Designing a Minibinder for Ribonuclease VapC

The target is ribonuclease VapC from Alphaproteobacteria: MIVLDTSTLVAVLRDEPEAGRLRAAMNEAPLTMISAVNDFEARLLLRGRFGPGMVTRLDQFLDGLGTLVVPFNRHQGHLALQAFERFGKGQGHPAQLNMADCCAYALARARGLPLLFKGDDFARTDIPAVPY

The starting binder is an 81-residue minibinder: MPSPLTDEELEELYERIRRRVRRQLSKRYRAILSSGEGDPEEIREEFEAAIERAASRQFRKKRFAEDLEREERREERRRRQ

This is the structural model for those sequences.
Amino acid sequence: MIVLDTSTLVAVLRDEPEAGRLRAAMNEAPLTMISAVNDFEARLLLRGRFGPGMVTRLDQFLDGLGTLVVPFNRHQGHLALQAFERFGKGQGHPAQLNMADCCAYALARARGLPLLFKGDDFARTDIPAVPY
Amino acid sequence: MPSPLTDEELEELYERIRRRVRRQLSKRYRAILSSGEGDPEEIREEFEAAIERAASRQFRKKRFAEDLEREERREERRRRQ
């Protein structure tokens, strides 16, 4: 079971160089999860840059995976604030997590699951990473 | 084309997969519930949803693999005749 960061969905839908490996990691997992916050973030980014047709393709992609969209709750809010204090933008840590990154971190911590992400920011935190 | 599983056989396959998935997930979700963190009803709903989503994926994968195996055995028997 794995948690998806927004960066992985954008990479797959844009067919970035990592897309094949990311799709393989997602398909290998028995279950994929995403925070409702990161689901919304992904839709905003894809709609804003590529139009509503890309949001439909995201819907189809997540439906095919059977991805579970997890509501954001107060407990996750506490974990997200702790993550921001340790790794957030302006906190003096090189990870430079934004608010949505902290929500992905919070879900992964709340469920004891590794996070699938692209790039270096989460790699500079203590969150277990899904290899790809 | 291989003979399809009956509806009863498909239900039994799905129920076996669901039971296995429930056992695999139970330790994690019991730990989350006993931690007292979050709303326990939301966590129970998520647990059941996670079981169904994971079981559905494993069911599709296993059914596809069995269809391939039946096709391979059928082709092998044809060659031996």

All structures and binding effects here are model predictions, so experiments might show something different.

1. What happens to binding if we go with R28Y + R57K? It is predicted to improve. In the binder's first helix, Tyr28 keeps arginine's hydrogen bond to the target's Arg111 backbone, drops the one to Gly112, and lies against Met1, Arg111 and Leu113. In the second helix, Lys57 bonds to the target's backbone at Met26, Asn27 and Ala29, where arginine reached Asn27 and Leu65. The binder's Ile32 loses touch with the target's Arg111. An aromatic ring plausibly suits those long, partly greasy side chains, but this pairing cannot separate the two effects. This candidate becomes the parent sequence.

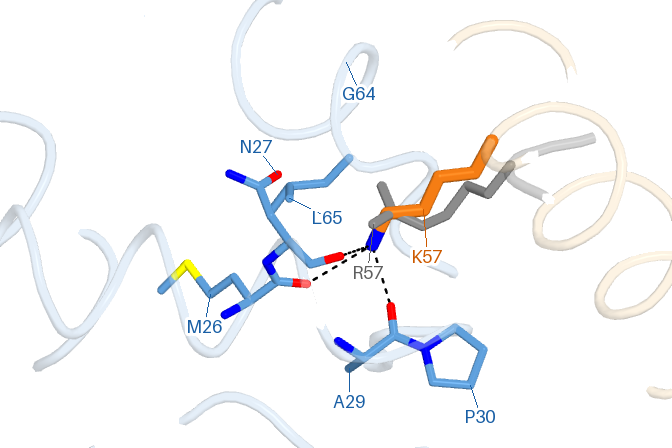
R57K near the target's Met26, Asn27, Ala29 and Leu65, with the old side chain gray, the new one orange and target residues blue. In every panel, a dashed line is a polar contact in that particular model; the discussion ignores those that don't recur across predictions.

2. Can you tell me whether L25R + E46W improves or worsens binding? It worsens predicted binding greatly, and no reliable bound structure emerges. In the parent sequence, first-helix Leu25 rests on the target's Met1, while second-helix Glu46 touches the target's Leu68 and forms a salt bridge with Arg111. Putting a charge against methionine could hurt, as could trading the salt bridge for a bulky ring. Both changes are dropped.

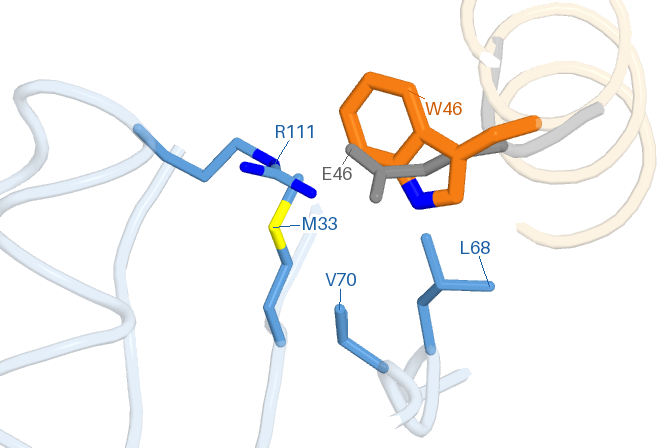
E46W overlaid on the parent's pose, near the target's Met33, Leu68, Val70 and Arg111.

3. What would you expect E46I + R53N to do to the strength of binding? Probably weaken it sharply. The model cannot place this binder with confidence. Isoleucine cannot replace Glu46's charge pairing with the target's Arg111. Further along the second helix, asparagine may be too short to stand in for Arg53, which lies on the target's Gly66 and bonds to the Thr67 backbone. Either could be responsible, and neither is kept.

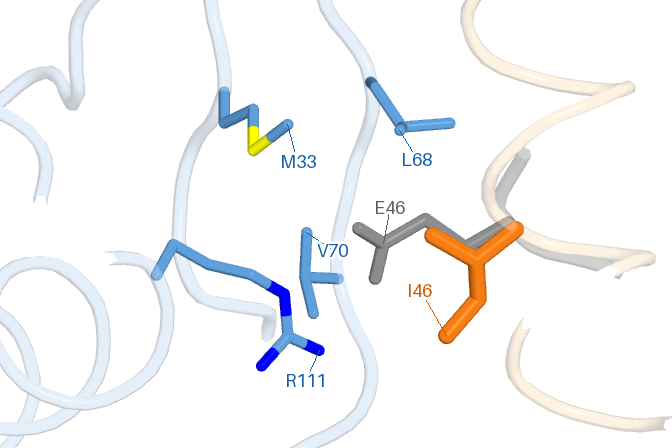
E46I superimposed on the parent's pose, beside the target's Leu68, Val70 and Arg111.

4. Is the effect of G38L on affinity positive, negative, or null? Strongly negative in the prediction, which yields no dependable pose. The binder's Gly38 sits in the loop between the helices and only grazes the target's His75. A branched hydrocarbon may be a poor match for the polar surroundings of the target's His75 and Arg111. The parent sequence stays.

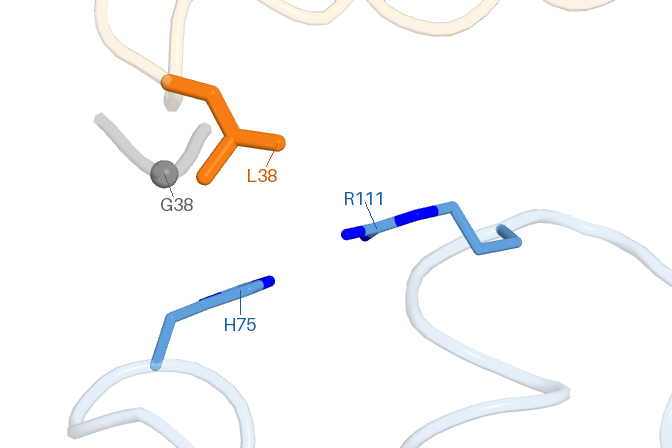
G38L laid onto the parent's pose, with the target's His75 and Arg111.

5. If we introduce E46G, should we expect the binder to improve? No, expect a steep decline, with no convincing complex. Glycine removes both the contact with the target's Leu68 and the salt bridge to Arg111, and it may also loosen the binder's second helix. This lone change shows that position 46 matters in its own right, and Glu46 stays.

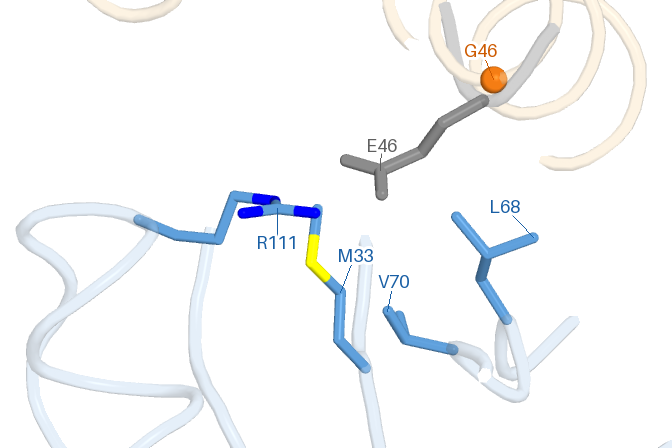
E46G overlaid on the parent's pose, near the target's Leu68, Val70 and Arg111.

6. What happens to binding with E42M? Nothing really; the prediction is roughly unchanged. Early in the binder's second helix, Glu42 hydrogen-bonds to the target's Asn73, whereas Met42 leans on the target's Pro71. Either the nonpolar contact offsets the lost bond or neither counts for much. The change is not adopted.

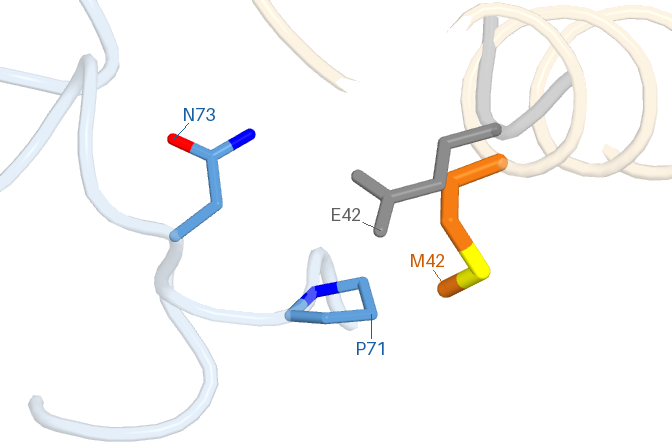
E42M beside the target's Pro71 and Asn73.

7. Does E42L + A50P improve or worsen binding? It makes predicted binding much worse and leaves the pose uncertain. Leu42 cannot form glutamate's bond to the target's Asn73, though methionine managed without it. The binder's Ala50, which brushes the target's Leu31 and Leu68, lies within the second helix, where proline would interrupt backbone hydrogen bonding. Proline is thus the likelier cause, although it is not tested alone. Both changes are discarded.

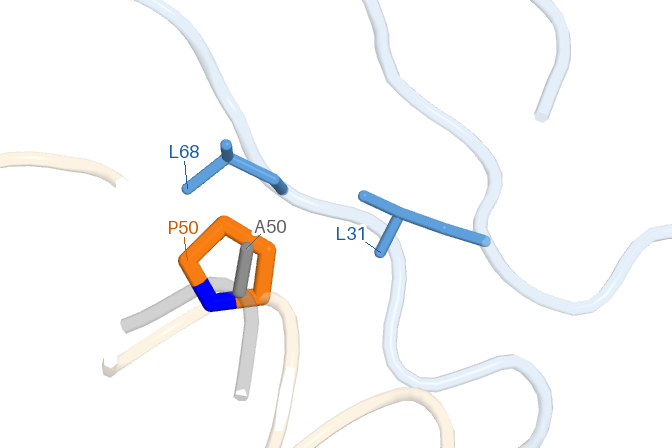
A50P near the target's Leu31 and Leu68.

8. What would you expect A49K to do to binding strength, if anything? Probably nothing. In the binder's second helix, Ala49 hardly reaches the target's Leu68, while lysine's longer chain settles against it. That added contact brings no clear computed benefit, so the parent sequence keeps alanine.

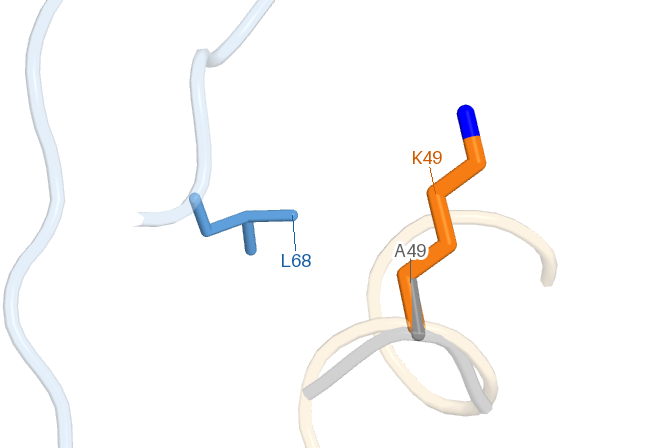
A49K next to the target's Leu68.

9. Is the effect of E46Q on affinity positive, negative, or null? The computed effect is heavily negative, and no trustworthy pose is found. Glutamine has nearly glutamate's size and shape and is comfortable in a helix, but it has no charge. That points to the salt bridge with the target's Arg111 as the essential feature, which fits the tryptophan, isoleucine and glycine results too. Glu46 is retained.

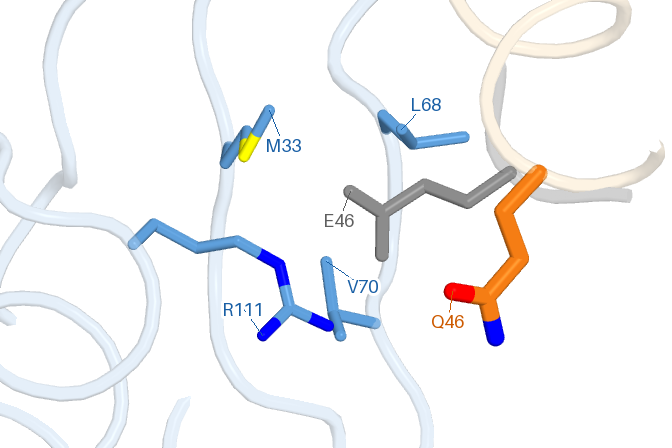
E46Q superimposed on the parent's pose, with the target's Leu68, Val70 and Arg111.

10. Should we expect I51V + R53L to improve the binder? Yes, an improvement is expected. Both positions are in the second helix. Leu53 gives up arginine's bond to the target's Thr67 backbone, keeps the contact with Gly66 and adds one with Leu68. Neither isoleucine nor valine at binder position 51 touches the target consistently. The leucine-to-leucine packing is the more obvious explanation, but a contribution from Val51 cannot be excluded. Both changes enter the parent sequence.

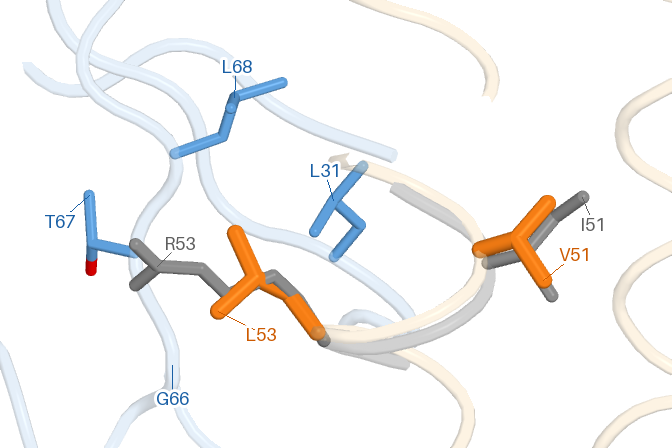
I51V + R53L, shown with the target's Leu31, Gly66, Thr67 and Leu68.

11. What happens to binding if we go with Y29W? It is predicted to get far weaker. In the binder's first helix, Tyr29 lightly touches the target's Met33 and Leu68, whereas Trp29 presses on Met1. Elsewhere, the binder's Glu37 gains a hydrogen bond to the target's His75, and Glu42 loses its bond to Asn73. The larger ring may nudge the binder out of position, since losing that bond alone was tolerated with E42M. Tyr29 stays.

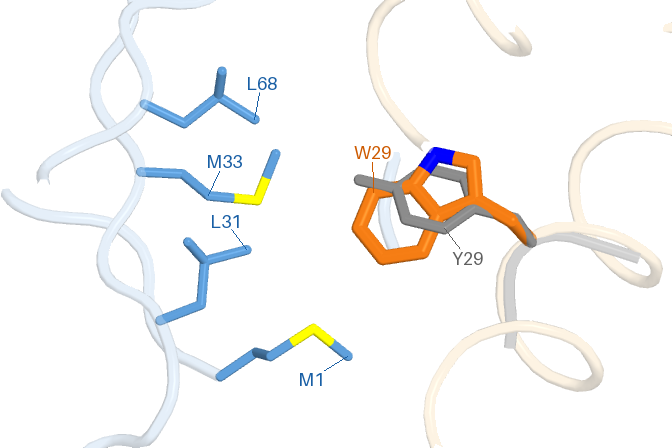
Y29W among the target's Met1, Leu31, Met33 and Leu68.

12. Can you tell me whether K57R improves or worsens binding? It worsens it in the model. Lys57, in the second helix, bonds to the target's backbone at Met26 and Ala29. The restored arginine keeps Ala29, loses Met26, and both bonds to and rests on Asn27 and Leu65, while the binder's Arg60 gains a bond to the target's Asp63 backbone. More contacts are evidently no guarantee of a gain. Lysine's compact amine may fit this cluster of backbone carbonyls better, and it is kept.

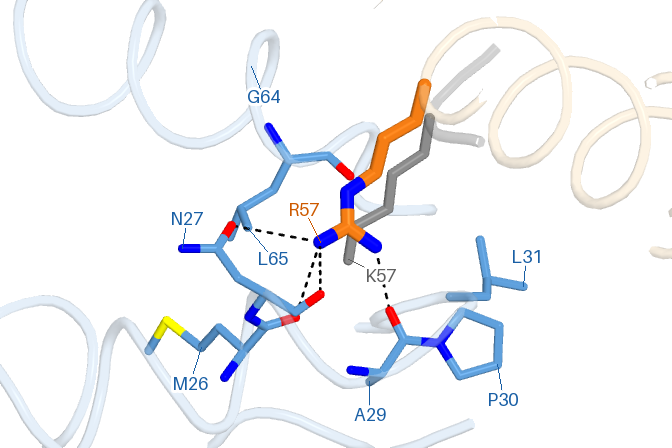
K57R near the target's Met26, Asn27, Ala29 and Leu65.

13. What would you expect E37T to do to the strength of binding? Probably very little. Glu37, in the binder's loop, rests against the target's His75, and threonine does the same. This contact seems to need neither a long side chain nor a negative charge. The parent sequence is unchanged.

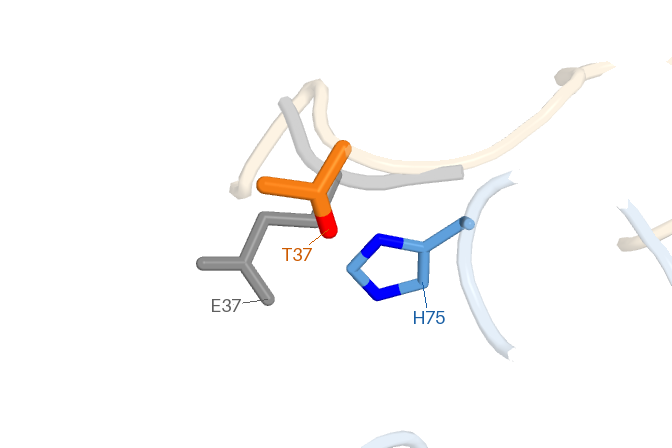
E37T beside the target's His75.

14. Is the effect of Y29W + K61L on affinity positive, negative, or null? Markedly negative, by prediction. Trp29 now lies against the target's Met1 and Met33, and again the binder's Glu37 gains a bond to the target's His75 while Glu42 loses Asn73. In the second helix, Leu61 merely skims the target's Asn27, whose backbone Lys61 had bonded. Since Y29W is very damaging alone, the cost of K61L is unclear. Neither is carried forward.

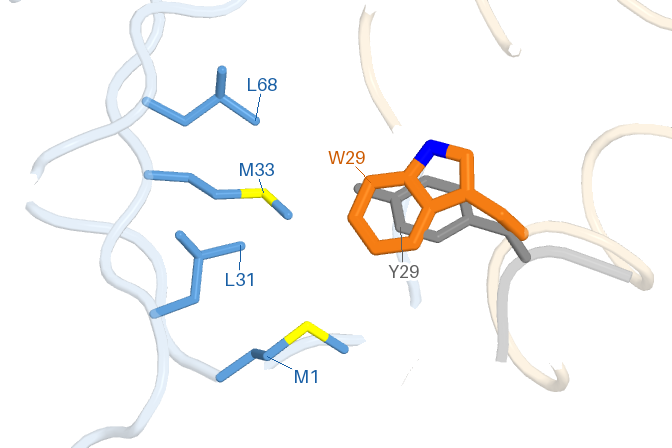
Y29W with the target's Met1, Leu31, Met33 and Leu68.

15. If we introduce E37T + E71R, should we expect the binder to improve? No, expect no meaningful change. In the loop, Thr37 again preserves the contact with the target's His75. Binder position 71, far along the second helix, has no stable target contact with either charge, which probably explains why the reversal goes unnoticed. The parent sequence stands.

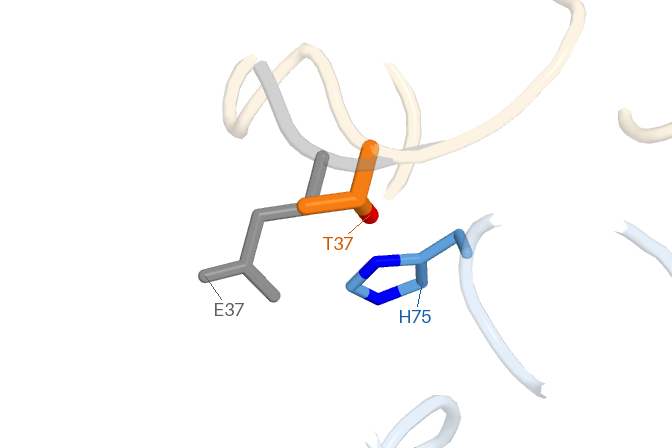
E37T next to the target's His75.

16. What happens to binding with Y29W + A49R? Predicted binding falls a long way. Trp29 meets the target's Met1 and Met33, and Arg49 lies on Leu68, as lysine did. The binder's Glu37 again bonds to the target's His75, but Glu42 loses Asn73 and Tyr28 comes away from Leu113. Tryptophan is the probable cause, given its effect alone, and the extra contact at position 49 does not rescue it. Both changes are set aside.

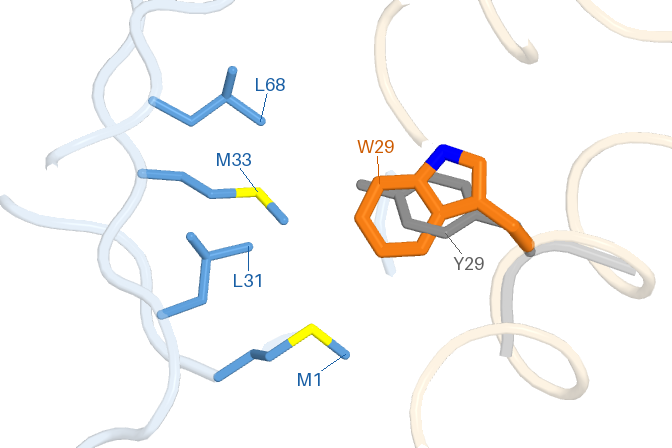
Y29W near the target's Met1, Leu31, Met33 and Leu68.

17. Does L53Y improve or worsen binding? It worsens modelled binding severely. In the second helix, Tyr53 keeps leucine's contacts with the target's Gly66 and Leu68 and adds Thr67, while the binder's Glu42 loses its bond to the target's Asn73. These contacts do not explain so large a drop, though a broad, rigid ring might prevent the helix from seating closely. Leu53 remains.

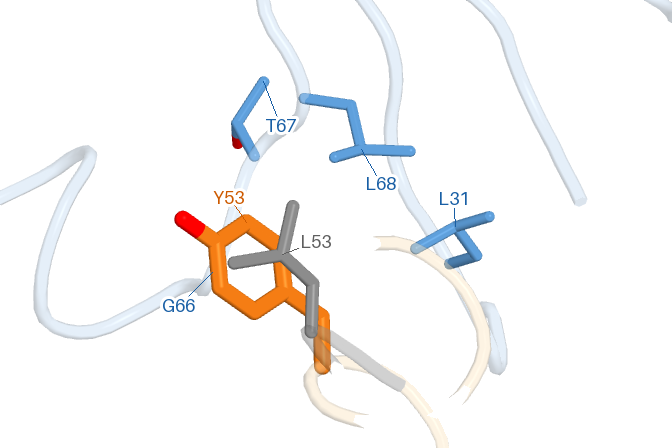
L53Y beside the target's Gly66, Thr67 and Leu68.

18. What would you expect G38D to do to binding strength? Probably strengthen it. Where the loop's glycine scarcely met the target's His75, Asp38 rests against it, hydrogen-bonds to it and to Asn73, and forms a salt bridge with Arg111. Set beside G38L, this suggests the site has room for a side chain, provided its chemistry complements these polar and basic neighbors. This candidate becomes the parent sequence.

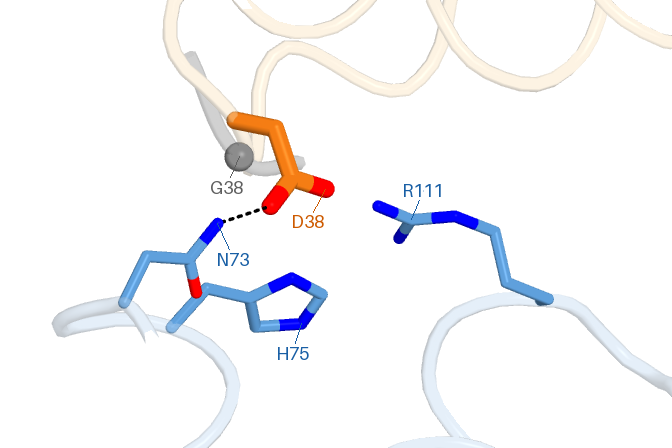
G38D with the target's Asn73, His75 and Arg111.

19. Is the effect of E69A + R78P on affinity positive, negative, or null? Null, as far as the prediction can tell. Both positions lie toward the end of the binder's second helix and make no lasting target contact before or after. A proline so near the terminus probably leaves the binding surface undisturbed. Neither change is kept.

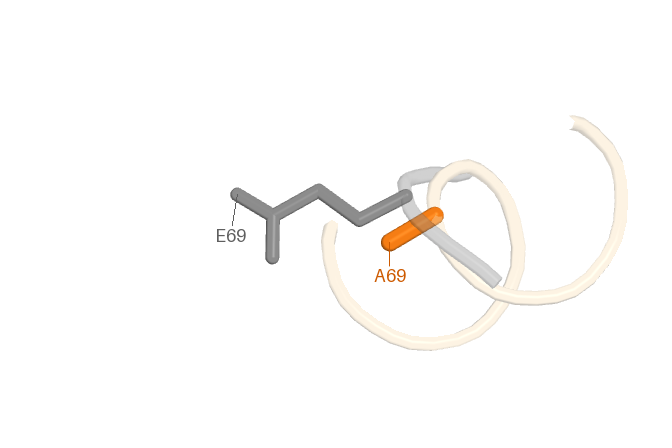
E69A, with no target residue close enough to be drawn.

The best design is candidate 18, which carries R28Y + G38D + I51V + R53L + R57K. It has a confidently modelled interface and is predicted to bind far better than the starting binder.

Its sequence is: MPSPLTDEELEELYERIRRRVRRQLSKYYRAILSSGEDDPEEIREEFEAAVELAASKQFRKKRFAEDLEREERREERRRRQ

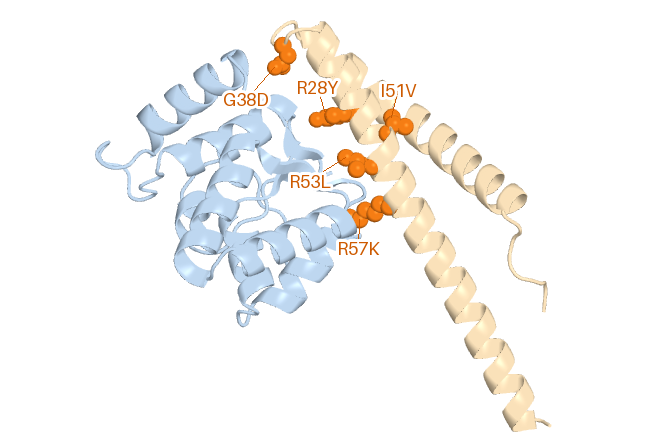
The whole final complex, with the target pale blue, the binder pale orange and side chains that differ from the start as orange spheres.

The predictions favor, above all, negative charge around the target's Arg111. The binder's Glu46 supplies one salt bridge, and even glutamine cannot replace it. Asp38 supplies another while bonding to the target's Asn73 and His75.

They also favor well-fitted nonpolar packing, with the binder's Leu53 on the target's Gly66 and Leu68, Tyr28 across Met1, Arg111 and Leu113, Leu25 on Met1, and Ile32 on Arg111, although these are not all tested individually. For the target's backbone from Met26 to Ala29, lysine is preferred to arginine at binder position 57, with Lys61 bonding alongside it.

Binder positions 37, 42 and 49 tolerate some changes without gain, as do the distant 69, 71 and 78. The predictions argue against an uncharged residue at 46, leucine at 38, tryptophan at 29, tyrosine at 53 and, probably, proline within the binding stretch of the second helix. On this target, matching charge and size appears to count for more than simply adding contacts.